Side-chain substitutions in a nanobody against an AsnC/Lrp ligand-binding domain

The surface this nanobody covers is a largely hydrophobic stretch of beta strands, bordered by a loop and by charged residues on a helix. It belongs to the transcription regulator AsnC/Lrp ligand binding domain-containing protein of Candidatus Heimdallarchaeota archaeon LC_3.

Target sequence: MSAGAFVLINSEVGKEQEILVKLRDIPHVVESFAVYGVYDLVIRLEADDLDTLKSVISKNIRTVEFIEKTFTMIIES

Starting nanobody: EVQLVESGGGLVQPGGSLRLSCAASGFTYDNYIDSWVRQAPGKGLEWIGVIFEGGLAFYNPSLKSLVTISRDNSKNTLYLQMNSLRAEDTATYYCARVNPEEPEEVTFDEMIWGQGTTVTVSS

In silico complex, binder last:
């Protein structure tokens, strides 16, 4: 069984690439891209269970410096 | 009142192709995140792909070579192109939509869903 999420991220102006580099190295992050629009970045995560997924999001992703806002979409119910 | 309506399902032979449509009405925001999701008989929900602002799409790795998601904002319609269909692709296919600016976190079941269109792949 697996759990997945997308996290959309707004960053401080000019910090987008620095954040992408940091996010790429976080366990369970499997894709990361800059986007155009309301958000600056999107990342996709996969984990073995929902608890692991939520822990990574709260402890490893939302804590990255220069992130201003996030939106999380959990792929599994 | 907002509504998503899927269409284009039906019976198709293995190896065939099919394009599903999802017509949206009543929505006033322009930058929704849209998804295609399917549910095979007796199985859980399986995400197919997600399309973001500007047309960037992410796909379930298990389906990546078989599907393409596109969106025509002038027609308020989301599309799913499926190729090389197999019996295991038999499912009800749903589109789903969320406004990413209002909630800070959603799960699939908290999105706005259509009623689904059924695809049967059988010889």

All structures and binding effects described here come from computational prediction, with none measured in the laboratory. Numbering is sequential along each chain and follows no antibody scheme.

Initially, the binder's CDR2 and nearby framework cover target F6, L8, V42 and R44, while CDR3 runs alongside the target strand from F71 to I75. Each variant makes one substitution in the current lead, which is the starting design until a variant surpasses it.

1. Problem: What does V106->A do in the binder's CDR3? Solution: It is expected to reduce affinity. Valine rests against target F71 and M73 and forms backbone hydrogen bonds with T72 and I74. The alanine variant cannot be placed reliably, so lost hydrophobic packing is only a plausible explanation.

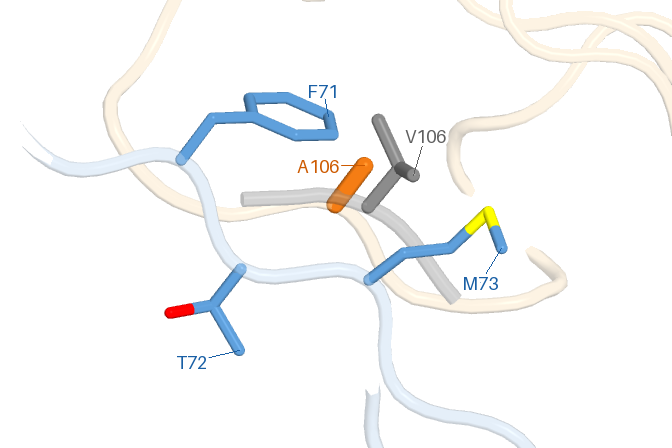
V106->A beside target F71, T72 and M73, with the old side chain gray, the new one orange and target residues blue. Dashes in these pictures mark polar contacts in a single prediction; the description keeps to bonds found in a majority of the models.

2. Problem: How does F108->M fare, further along CDR3? Solution: Computed binding is essentially unchanged. Methionine, like phenylalanine, contacts target I75 and keeps the backbone hydrogen bond to I74, suggesting that an aromatic ring is dispensable here.

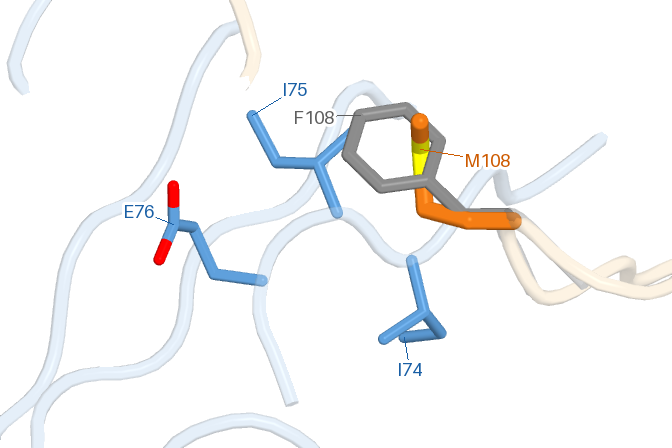
F108->M with target I74, I75 and E76.

3. Problem: What follows from L56->V in CDR2? Solution: The variant scores level with the current lead. The shorter side chain exchanges target F33 for V35, apparently trading one hydrophobic contact for a comparable one.

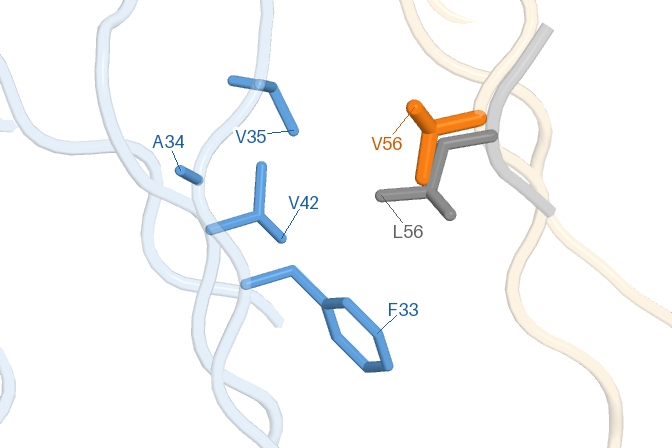
L56->V near target F33, A34, V35 and V42.

4. Problem: What is the effect of Y29->L in CDR1? Solution: Predicted affinity holds steady. Tyrosine only grazes target V38 and leucine has no consistent partner, so there seems little to lose.

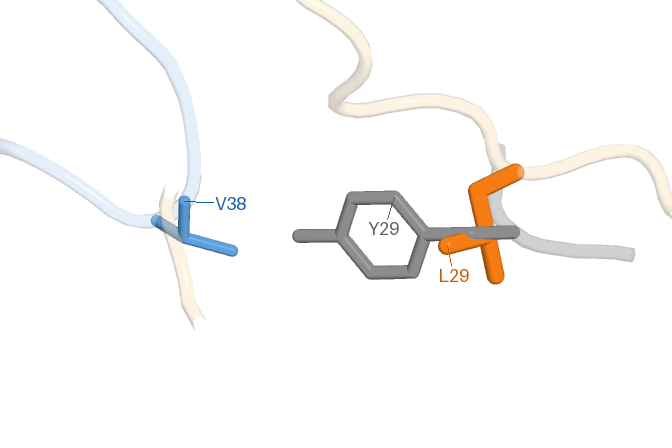
Y29->L and target V38.

5. Problem: How does the complex respond to V106->Y? Solution: The substitution is predicted to destabilize it. Tyrosine merely brushes target T72, giving up valine's packing and backbone bonds, and the salt bridge from binder E105 to target R62 disappears. The bulky ring probably pushes CDR3 away from the strand.

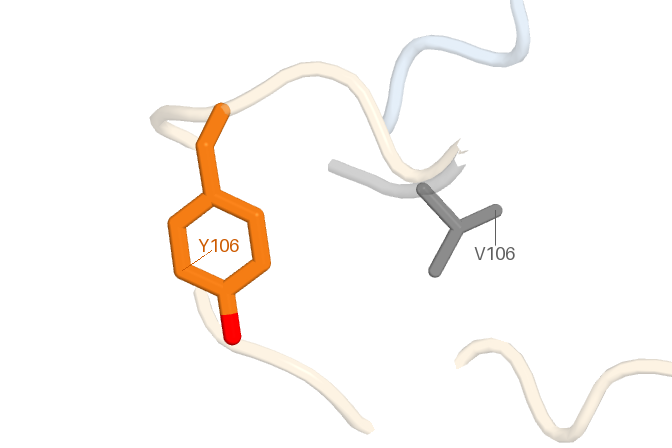
V106->Y, with the previous binder superimposed on the new pose.

6. Problem: What happens with E105->Y in CDR3? Solution: Computed binding goes down. Tyrosine still lies against target T72 and I74 but cannot replace the salt bridge to R62, and binder E101 loses target V38. The negative charge appears to matter beside this basic helix.

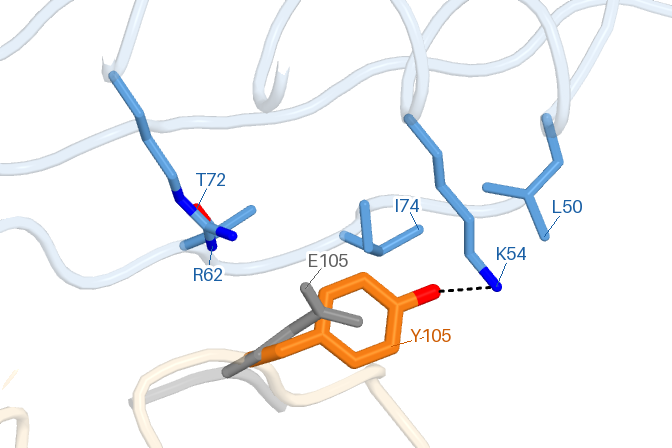
E105->Y among target L50, K54, R62, T72 and I74.

7. Problem: Where does V50->W in CDR2 rank? Solution: It underperforms in silico. Tryptophan adds target L8 and V42 to valine's partners, F6 and M73. However, binder I33, W47 and F52 lose target L8, R44 and F6, respectively, suggesting that the large ring crowds its neighbours.

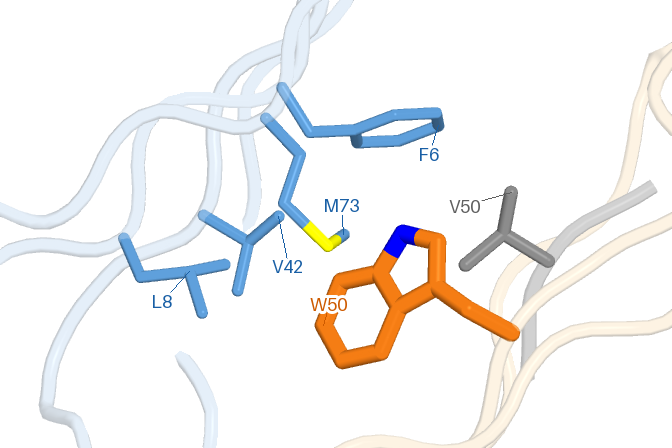
V50->W with target F6, L8, V42 and M73.

8. Problem: What comes of S35->G in CDR1? Solution: Expected affinity is about the same. Serine has only a glancing contact with target M73, which may be why removing the side chain matters little.

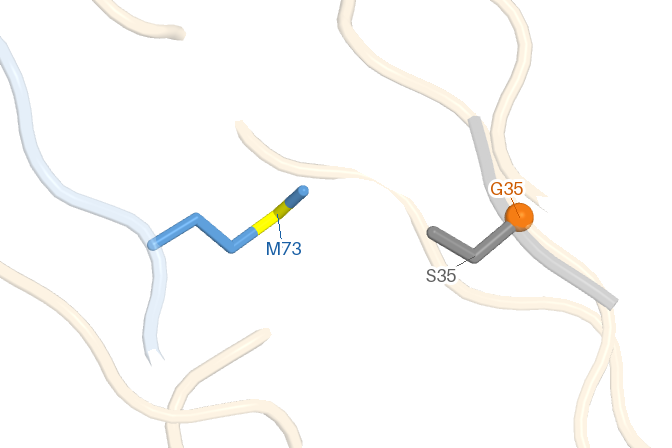
S35->G and target M73.

9. Problem: How does F52->V in CDR2 compare? Solution: It scores below the current lead. Phenylalanine sits against target F6, L8 and V42, whereas valine hardly reaches L8. The disturbance seems to spread: binder W47 and E101 lose target R44 and V38, and binder F108 loses its backbone bond to target I74.

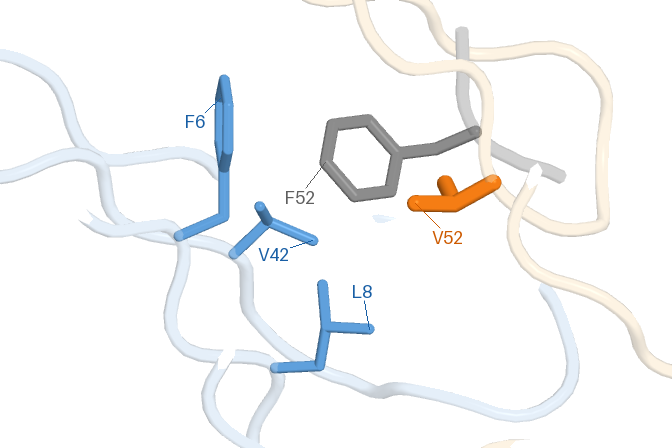
F52->V beside target F6, L8 and V42.

10. Problem: What does V106->F do? Solution: It is expected to reduce affinity. The backbone bonds and the contact with target F71 survive, but packing against M73 goes, and binder W47 and E101 again lose target R44 and V38. With alanine and both aromatics behind valine, the site probably calls for an intermediate size.

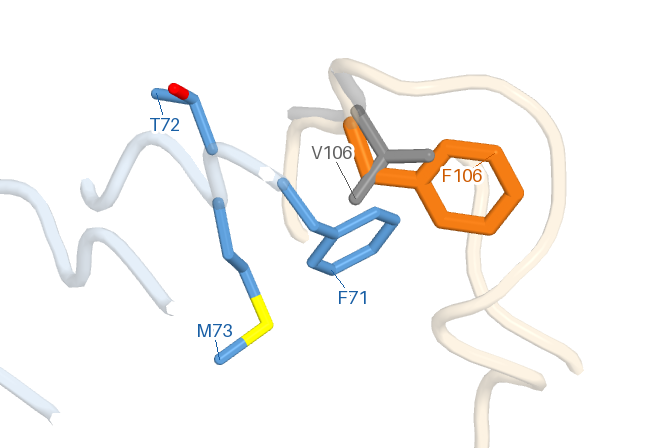
V106->F with target F71, T72 and M73.

11. Problem: What is the result of F108->W? Solution: Computed binding stays about level. Tryptophan retains target I75, although the backbone bond to I74 is lost and binder W47 leaves target R44. The contacts do not explain why these losses are tolerated.

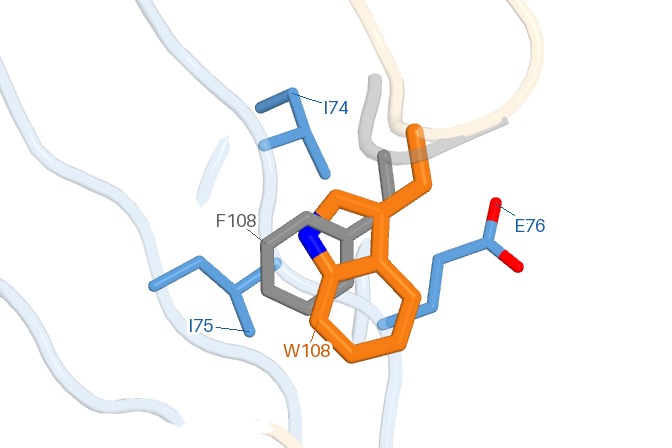
F108->W near target I74, I75 and E76.

12. Problem: How does F108->L fare? Solution: It outperforms the starting design in silico and becomes the current lead. Leucine preserves the contacts with target I74 and I75. Binder Y59 gains a backbone hydrogen bond to target R44, while binder I33 loses target L8. A compact aliphatic side chain may let the binder settle more comfortably.

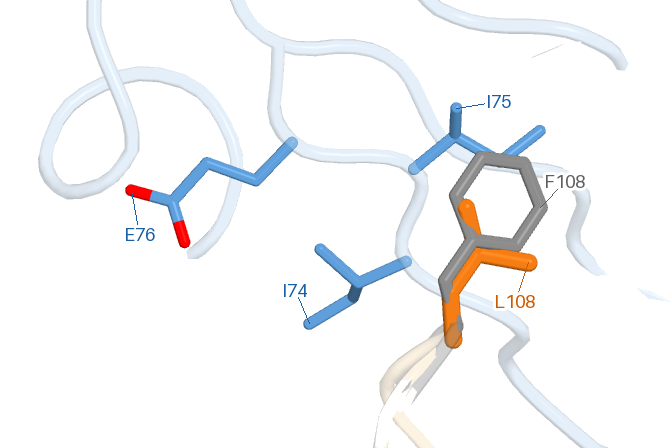
F108->L near target I74, I75 and E76.

13. Problem: With L108 in place, what does F58->W do in CDR2? Solution: Predicted affinity is little changed, and F58 stays. Tryptophan keeps target F6, hydrogen-bonds to E31 and reaches R44, but gives up F33 and V42. Binder I33 and F52 gain contacts while W47 and Y59 lose some, so the effects may cancel.

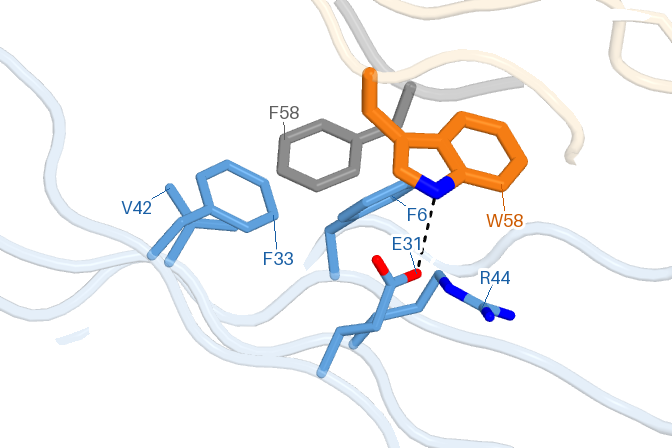
F58->W among target F6, E31, F33, V42 and R44.

14. Problem: What follows from P100->F in CDR3? Solution: Computed binding goes down. Phenylalanine keeps proline's partners, target Y39 and F71, and adds L8 and V38. Yet binder E53 loses target G37 and its hydrogen bond to the V38 backbone, and binder Y59 loses its bond too. Added packing may not repay the loss of polar contacts and proline's rigidity.

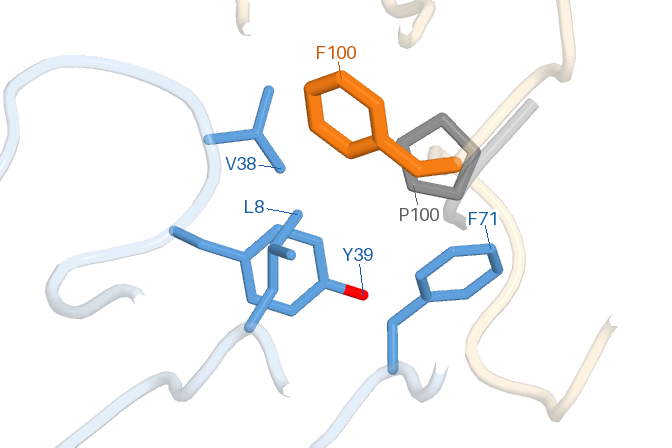
P100->F with target L8, V38, Y39 and F71.

15. Problem: What happens with P103->L, also in CDR3? Solution: It is predicted to stabilize the complex and joins L108 in the current lead. Both residues only skim target F71, while binder P100 loses its hydrogen bond to target Y39 and binder E101 leaves target V38. These contacts do not account for the gain.

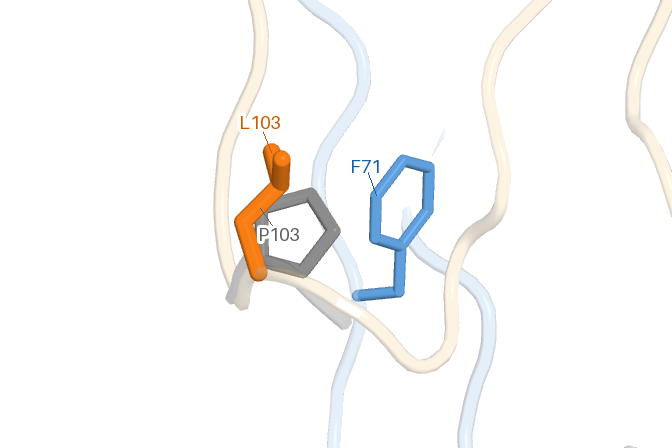
P103->L and target F71.

16. Problem: Where does F52->Y rank? Solution: It scores below the current lead. Tyrosine keeps target L8 but loses F6 and V42, and binder Y59 loses its bond to target R44, although binder I33, P100 and E101 regain contacts. The added hydroxyl may suit this hydrophobic patch poorly.

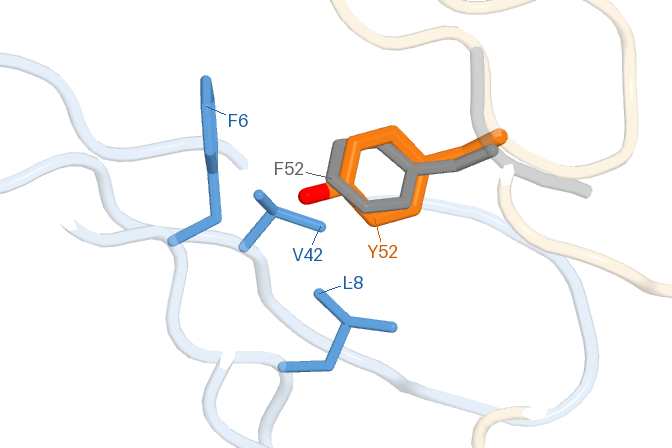
F52->Y beside target F6, L8 and V42.

17. Problem: What is the effect of L108->H? Solution: Computed binding goes down sharply. Histidine makes only faint contact with target I74, I75 and E76, without leucine's packing or backbone bond. Since all the hydrophobic residues tried here fare better, polarity is a likely cause.

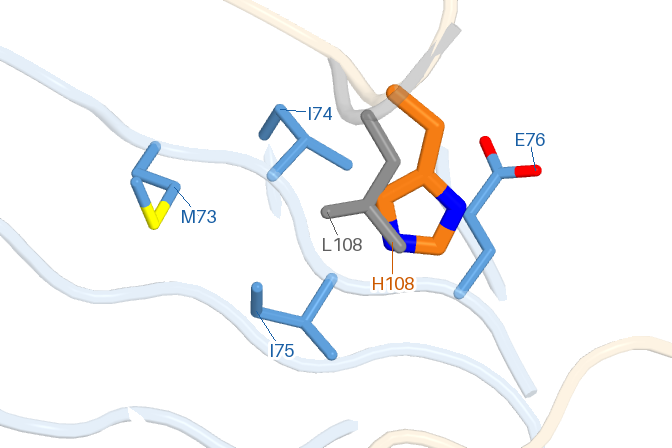
L108->H with target M73, I74, I75 and E76.

18. Problem: How does V50->Y compare? Solution: The variant underperforms in silico. Tyrosine adds target I75 to F6 and M73. Binder I33 and F52 gain target M73, but binder M111 loses it and binder Y59 loses its hydrogen bond. As with tryptophan, bulk seems to rearrange the surrounding packing unfavorably.

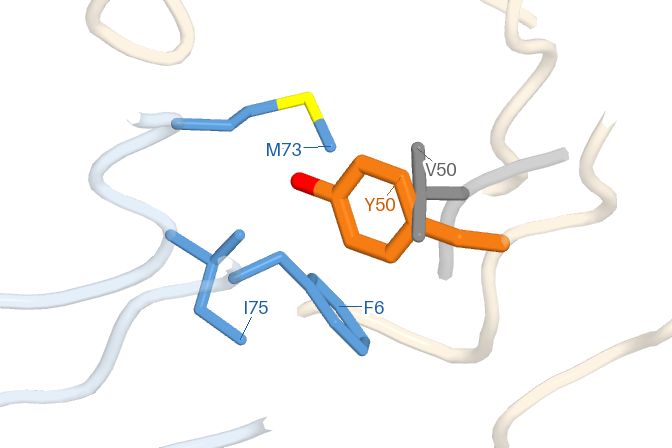
V50->Y near target F6, M73 and I75.

19. Problem: What comes of F52->I? Solution: It is expected to enhance affinity and enters the current lead. Isoleucine leaves target F6 and only lightly touches L8 and V42. Binder I33, W47 and L56 gain target M73, E76 and V35, respectively, while binder E53 and Y59 lose target G37 and R44. Isoleucine may let its neighbours settle while filling more space than valine, though its own contacts do not explain the result.

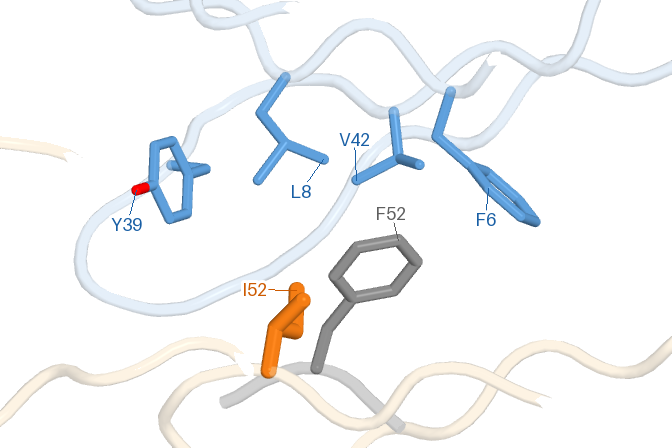
F52->I beside target F6, L8, Y39 and V42.

The best design overall carries F52->I, P103->L and F108->L. It scores far above the start in silico, and its interface is predicted with confidence.

Final nanobody: EVQLVESGGGLVQPGGSLRLSCAASGFTYDNYIDSWVRQAPGKGLEWIGVIIEGGLAFYNPSLKSLVTISRDNSKNTLYLQMNSLRAEDTATYYCARVNPEELEEVTLDEMIWGQGTTVTVSS

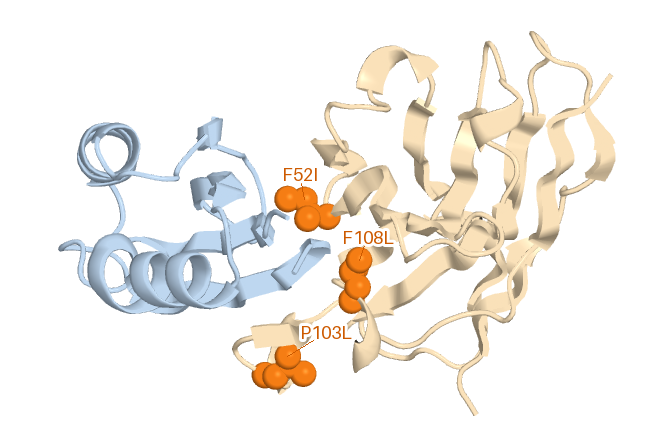
The whole final complex, with the target pale blue, the binder pale orange and side chains that differ from the start as orange spheres.

For this target, the predictions favor a CDR3 that pairs with the exposed strand, with binder E104, V106 and L108 making backbone hydrogen bonds to target T72 and I74. Along that stretch they prefer glutamate at binder position 105, facing target K54 and R62; valine at 106, against target F71 and M73; and leucine at 108, against target I75. Leucine is also preferred to proline at binder position 103, for reasons that remain unclear.

Over the hydrophobic face, the predictions favor a small valine at binder position 50 and isoleucine at 52, and accept either phenylalanine or tryptophan at 58. Binder P100 is best kept against target Y39 and F71. The binder substitutions they disfavor are large aromatics at 50, 100 or 106, alanine at 106, valine or tyrosine at 52, an uncharged tyrosine at 105 and, above all, histidine at 108. A side chain that touches more of the target can still lower predicted affinity, so each is best judged together with its neighbours.